The target is an Fe-S protein from Burkholderiaceae: MTTTQDLQQDKETPLDLAFTIERAKTQEPIGSPCTNVCKLDPDSGLCRGCYRSREEIKTFRSLDDAAKRALFDELLARRAANAASAKPRL

The starting binder is a nanobody: DVQLQASGGGSVQAGGSLRLSCVASQNISNFVALGWYRQVPGSQRERVALIVGTVITYAGSVEGRFTISRDNAKNSIYLQMNNLKPEDSAVYYCRAESLNPYWGQGTQVTVSS

This is the structural model for those sequences.
Amino acid sequence: MTTTQDLQQDKETPLDLAFTIERAKTQEPIGSPCTNVCKLDPDSGLCRGCYRSREEIKTFRSLDDAAKRALFDELLARRAANAASAKPRL
Amino acid sequence: DVQLQASGGGSVQAGGSLRLSCVASQNISNFVALGWYRQVPGSQRERVALIVGTVITYAGSVEGRFTISRDNAKNSIYLQMNNLKPEDSAVYYCRAESLNPYWGQGTQVTVSS
Repeated sequence: MTTTQDLQQDKETPLDLAFTIERAKTQEPIGSPCTNVCKLDPDSGLCRGCYRSREEIKTFRSLDDAAKRALFDELLARRAANAASAKPRL
Repeated sequence: DVQLQASGGGSVQAGGSLRLSCVASQNISNFVALGWYRQVPGSQRERVALIVGTVITYAGSVEGRFTISRDNAKNSIYLQMNNLKPEDSAVYYCRAESLNPYWGQGTQVTVSS
């Protein structure tokens, strides 16, 4: 990331999931919970920033508002569970 | 292609209970959203209950009386309906969604006063 394009491209700052969710709820239609962390954890299959699976990312735009809101609650629950253990186990 | 087979409807007196079942032709862990909807003739389908991951939500009119659940081993979604009221009478549809929504064929619930 040190080429001629450095002047046009900054690394996006990682965002807090609770913040992106609250911001998303203020948008119409309901916006993305993306935290600018674009890496899936290979063990869980979940994004390390927003805790969505690949399928959830793909499906998000087609979900209605109730499903999007439920997903936001699920993402926060996944984050809380991850903070309680070094690696999720079920 | 995904097929959903709904069953368990019937007639019951007010205050009674019914348990609806919906069997999917593929693994229900593949879906982002699982739910039950209902429709009376002349109205749009309304959401009754929804599962997304571990989060469950209900329409206010059924909260405390209905319980949605899932059994991944049986590829099944359930709706336990208690303390049924005449206004709960409808065709109940299960739904599973990833990129596309899939609907069950519906099962009639009739609650007489």

The site is largely helical. On the target, Glu55, Glu56, Lys58, Thr59 and Ser62 form a polar stretch, Leu63 and Asp64 lie in a loop, and a nonpolar patch of Ala66, Ala67, Ala70 and Leu71 leads to Asp73 and Glu74. The nanobody meets the polar stretch and Leu63 with CDR1 and CDR3, and the patch and its acidic end with CDR2.

Numbering is sequential along each chain and follows no antibody scheme. All structures and binding effects here are computed, and none has been measured. Each mutant is made from the incumbent, the best design so far.

## Mutant 1: V32L

Val32 in CDR1 rests against the target's Glu55, Glu56, Thr59 and Leu63. With leucine here, predicted affinity falls sharply, and the starting design remains the incumbent. No reliable bound arrangement emerges, so we can only suspect that the longer side chain overfills a snug space.

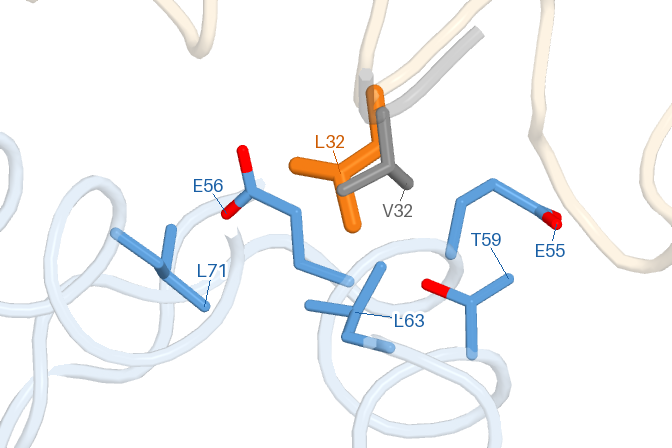
V32L near target Glu55, Glu56, Thr59 and Leu63, with the old side chain gray, the new one orange and target residues blue. Each close-up shows one of several predicted models, with close polar atoms joined by dashes; the text goes by what most predictions agree on, which may be fewer bonds.

## Mutant 2: E97I

Glu97 in CDR3 lies against the target's Leu63. The isoleucine mutant is expected to be a stronger binder and becomes the incumbent. Ile97 keeps that contact and adds the target's Ser62. It probably covers Leu63 without the cost of partly burying a charge near an acidic surface.

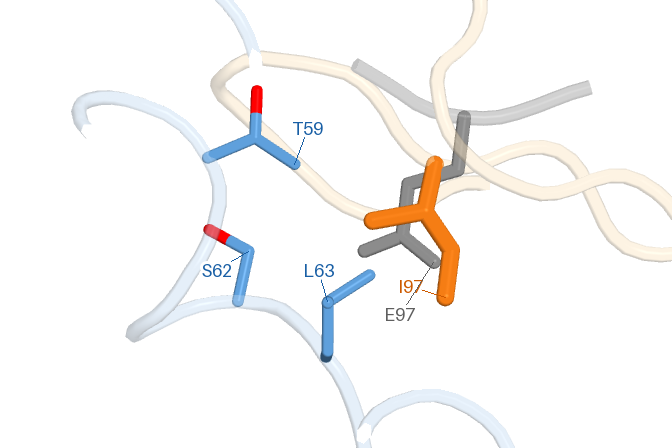
E97I beside target Thr59, Ser62 and Leu63.

## Mutant 3: L50M

Leu50 in CDR2 covers the target's Ala66 and Ala67. Predicted affinity falls with methionine, so leucine stays. Met50 reaches both alanines, but the binder's Val32 loses the target's Glu55. A flexible, unbranched chain may seat the nanobody less well on this patch.

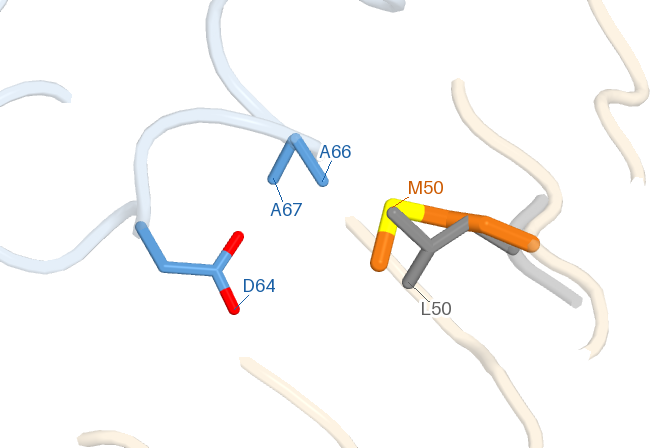
L50M beside target Asp64, Ala66 and Ala67.

## Mutant 4: L50H, T57S and L99N

In CDR2, Leu50 sits on the target's alanine pair and Thr57 grazes its Ala70. In CDR3, Leu99 contacts target Lys58 and hydrogen-bonds through its backbone to Ser62. This combination is expected to be a much weaker binder and is dropped.

His50 adds target Ala70, Ser57 makes no lasting contact, and Asn99 only brushes the polar stretch. Despite some new packing elsewhere, the binder's Val32 loses Thr59, its Ile97 loses Leu63, and its Arg95 loses a salt bridge to Asp64. A polar ring on the alanines may shift the whole interface, though no single change can be blamed.

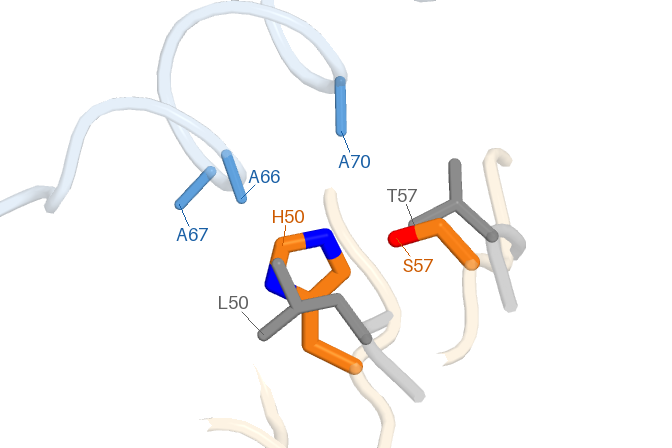
L50H and T57S with target Ala66, Ala67 and Ala70.

## Mutant 5: S98H

Ser98 in CDR3 uses its backbone to hydrogen-bond to the target's Thr59. Predicted affinity rises with histidine, and S98H joins E97I in the incumbent. His98 now lies against target Glu55. The larger polar ring plausibly suits an acidic neighbour that serine is too short to reach.

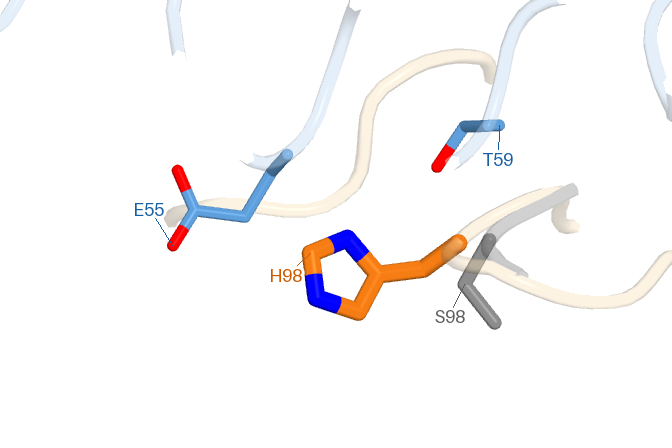
S98H beside target Glu55 and Thr59.

## Mutant 6: L50V, G53D and T57S

These changes all lie in CDR2, where Leu50 covers the target's Ala66 and Ala67, Gly53 skims its Glu74, and Thr57 its Ala70. Predicted affinity falls steeply, and the incumbent stands. The mutant cannot be placed on the target with confidence. Valine may be too short, and aspartate may repel Glu74 or strain the loop, but these effects cannot be separated.

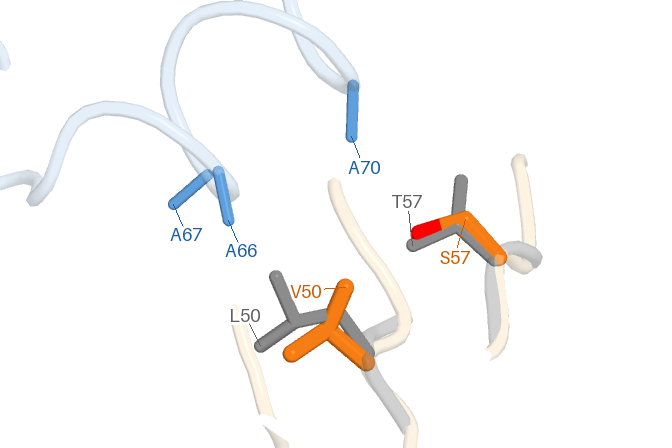
L50V and T57S laid onto the incumbent's pose, near target Ala66, Ala67 and Ala70.

## Mutant 7: A33R, V52A and V55R

Ala33 in CDR1 lightly touches the target's Leu63 and Ala67. In CDR2, Val52 rests on target Ala70 and Leu71, and Val55 on Ala70, Asp73 and Glu74. The mutant is expected to be a far weaker binder and is set aside. It yields no convincing complex. Crowding by arginine at position 33 and lost nonpolar packing at the two valines could each contribute.

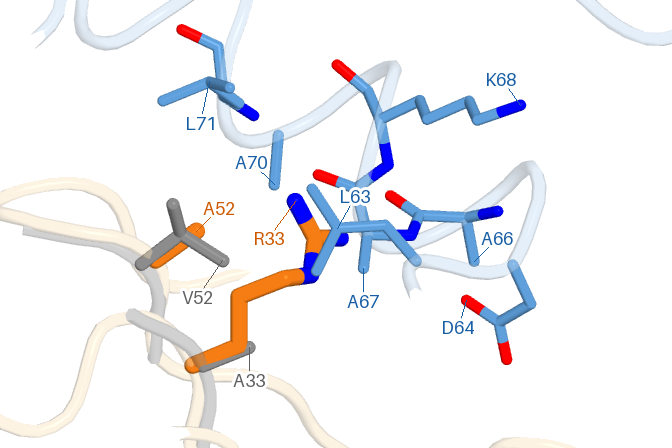
A33R and V52A superimposed on the incumbent's pose, near target Leu63, Ala67, Ala70 and Leu71.

## Mutant 8: I97Q

Ile97 in CDR3 contacts the target's Ser62 and Leu63. With glutamine, predicted affinity falls, and isoleucine is retained. Gln97 still touches Leu63 and hydrogen-bonds to target Thr59 and Ser62, while the binder's His98 gains a backbone bond to Thr59. The new bonds may not repay the cost of stripping water from the amide and fixing a flexible chain.

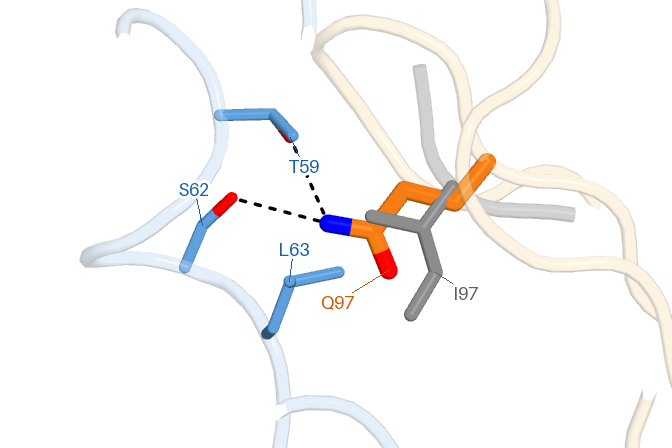
I97Q beside target Thr59, Ser62 and Leu63.

## Mutant 9: L99V

Leu99 in CDR3 leans on the target's Lys58, and in this incumbent its backbone bonds to Thr59 and Ser62. Predicted affinity is essentially unchanged with valine, so the incumbent stays. Val99 keeps the backbone bonds and gives up Lys58, suggesting that the main chain matters more here than the side chain.

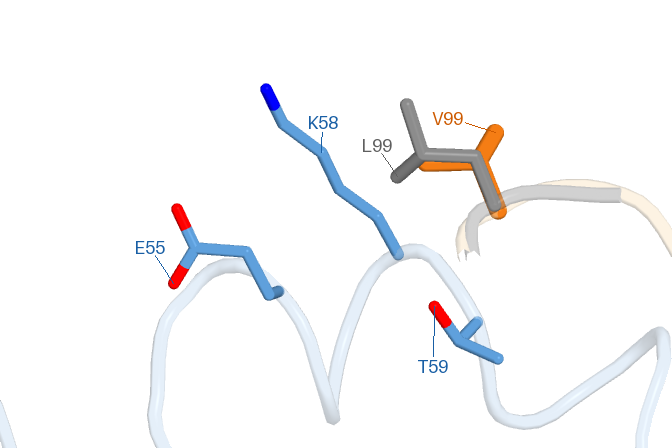
L99V beside target Glu55, Lys58 and Thr59.

## Mutant 10: L50M with His98 present

Leu50, still on the target's Ala66 and Ala67, again becomes methionine. Predicted affinity falls, this time by a large margin, and the change is discarded. Met50 holds only Ala67. In CDR3, Ile97, His98 and Leu99 lose their packing against target Ser62, Glu55 and Lys58, respectively. Position 50 therefore seems to influence how the other end of the interface sits.

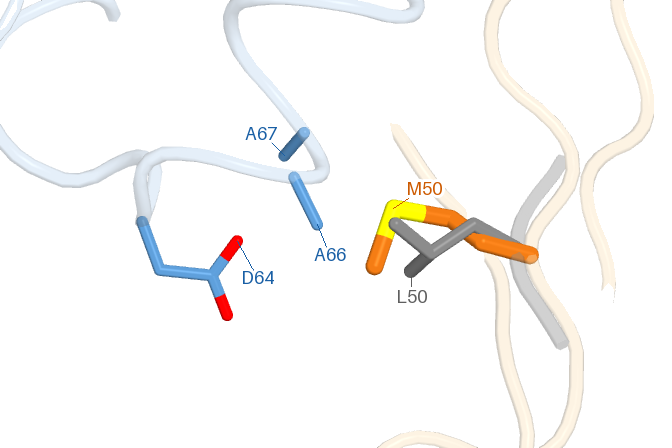
L50M near target Asp64, Ala66 and Ala67.

## Mutant 11: V32I, V52L and H98S

Val32 contacts the target's polar stretch and Leu63, Val52 its Ala70 and Leu71, and His98 its Glu55. The result is expected to be a weaker binder and is not kept.

Ile32 loses target Leu63, Leu52 adds Glu74, and Ser98 only grazes Thr59 and Ser62. The binder's Leu99 gains packing on Thr59, but its Leu50 leaves Ala66 and its Ile97 leaves Ser62 and Leu63. Uncovering Leu63 and undoing S98H are both plausible costs.

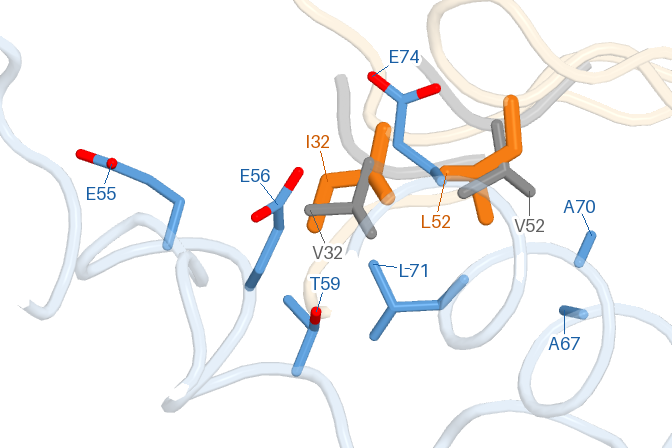
V32I and V52L with target Glu55, Glu56, Thr59, Ala70, Leu71 and Glu74.

## Mutant 12: V52P

Val52 in CDR2 sits against the target's Ala70 and Leu71. Predicted affinity falls heavily with proline, leaving the incumbent in place. There is no trustworthy pose to inspect. Proline removes a backbone NH and restricts the chain, so it may distort CDR2.

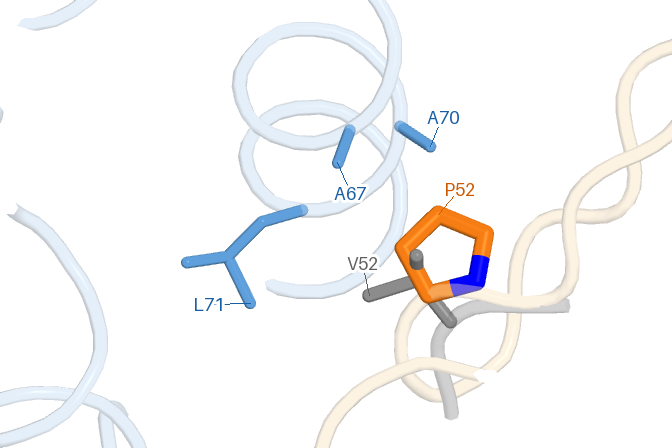
V52P laid onto the incumbent's pose, near target Ala67, Ala70 and Leu71.

## Mutant 13: V52M

The same valine, on target Ala70 and Leu71, now becomes methionine. This mutant is expected to be a much weaker binder, and valine stays. Met52 keeps both contacts and adds Ala67, but the binder's Val32 loses Thr59 and Leu63, and its Leu50 loses Ala66. The longer chain probably props the surfaces apart, gaining contact locally at its neighbours' expense.

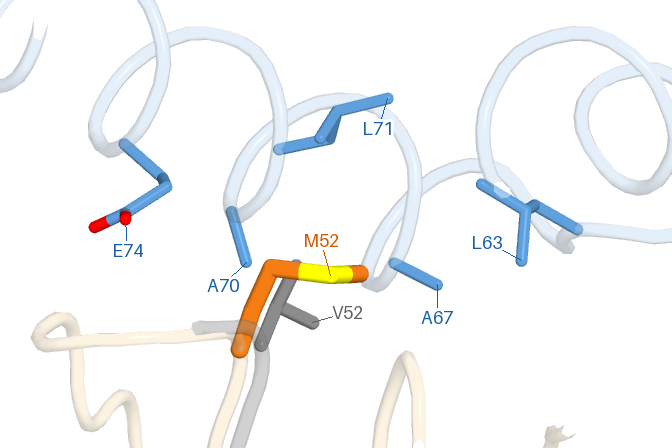
V52M among target Leu63, Ala67, Ala70, Leu71 and Glu74.

## Mutant 14: R95N, I97N and P101R

In CDR3, Arg95 forms a salt bridge with the target's Asp64, Ile97 contacts its Ser62 and Leu63, and Pro101 just reaches Ser62. Predicted affinity rises, and all three changes enter the incumbent.

Asn95 has no persistent contact, while Arg101 takes over the salt bridge and also packs against Asp64. Asn97 stays on target Leu63 and hydrogen-bonds to the backbone and side chain of Ser62, although the binder's Leu99 loses its own bond to that serine. Arginine may approach Asp64 better from position 101, and the shorter amide may fit where glutamine did not. None of these changes is tested alone, so the credit belongs to the set.

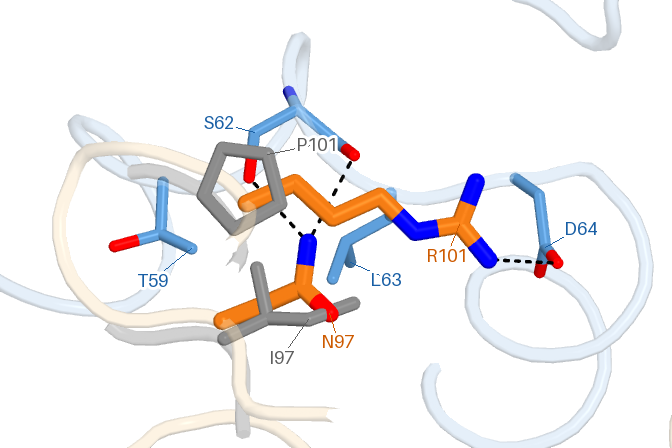
I97N and P101R with target Thr59, Ser62, Leu63 and Asp64.

## Mutant 15: T54I

Thr54 in CDR2 lies against the target's Glu74 and hydrogen-bonds to it through both backbone and side chain. The isoleucine mutant is expected to be a weaker binder, so threonine is kept. Only the backbone bond survives. The likely cost is the missing hydroxyl, since a hydrocarbon cannot replace it as a partner for the carboxylate.

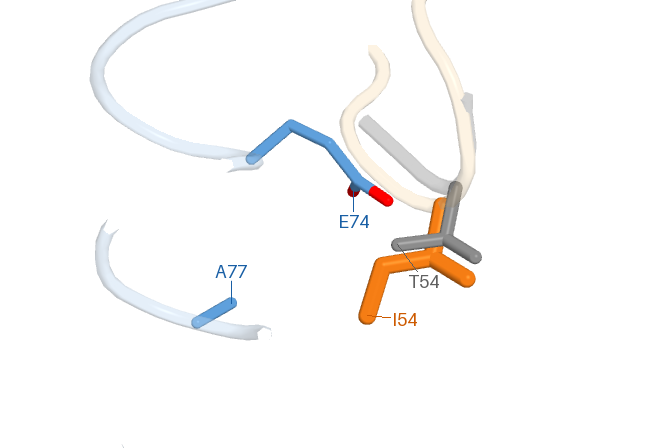
T54I beside target Glu74 and Ala77.

## Mutant 16: L50Y

Leu50, over the target's Ala66 and Ala67, becomes tyrosine. Predicted affinity falls sharply, and the incumbent holds. Tyr50 keeps both alanines, adds Ala70 and hydrogen-bonds to the backbone of Ala66, while the binder's Leu99 regains its bond to Ser62. These contacts do not explain the loss, though the bulky ring may be hard to accommodate.

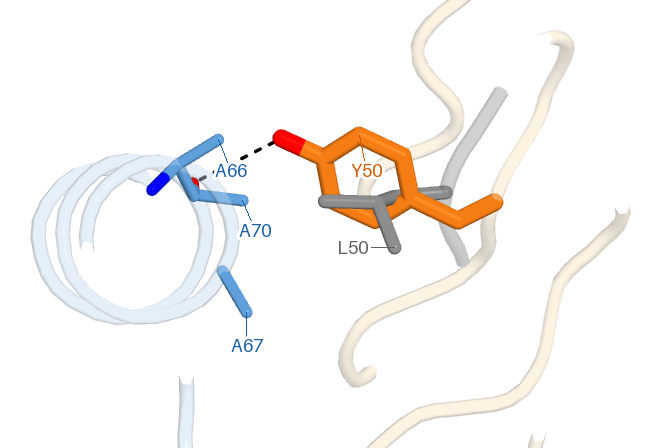
L50Y beside target Ala66, Ala67 and Ala70.

## The final design

The best design is mutant 14, which differs from the start by R95N, E97N, S98H and P101R and is expected to be a much stronger binder.

Its sequence is: DVQLQASGGGSVQAGGSLRLSCVASQNISNFVALGWYRQVPGSQRERVALIVGTVITYAGSVEGRFTISRDNAKNSIYLQMNNLKPEDSAVYYCNANHLNRYWGQGTQVTVSS

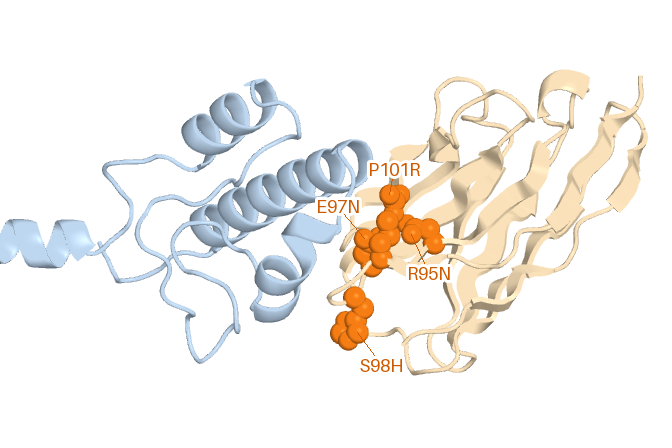
The final complex, with the target pale blue, the binder pale orange and side chains that differ from the start as orange spheres.

## What this target wants

The predictions favor compact, branched, nonpolar side chains at the core: binder Val32 against target Thr59 and Leu63, Leu50 on Ala66 and Ala67, and Val52 on Ala70 and Leu71. Every mutant altering these positions lowers predicted affinity. At the acidic end, they favor a hydrogen-bond donor, binder Thr54, facing target Glu74, with binder Val55 packed alongside.

CDR3 offers more freedom. The favored combination has a small polar residue at 95, Asn97 covering target Leu63 while bonding to Ser62, and Arg101 paired with target Asp64, which also accepts a hydrogen bond from the binder's framework Tyr37. Histidine is preferred to serine at 98, although its contact with target Glu55 is not evident in the final model. Position 99 accepts leucine or valine and seems to work mainly through its backbone bond to target Thr59.

The predictions argue against longer or bulkier side chains at binder positions 32, 50 and 52, proline at 52, and loss of the hydroxyl at 54. They also caution against adding contacts for their own sake, since Gln97, Met52 and Tyr50 each make new ones while predicted affinity falls.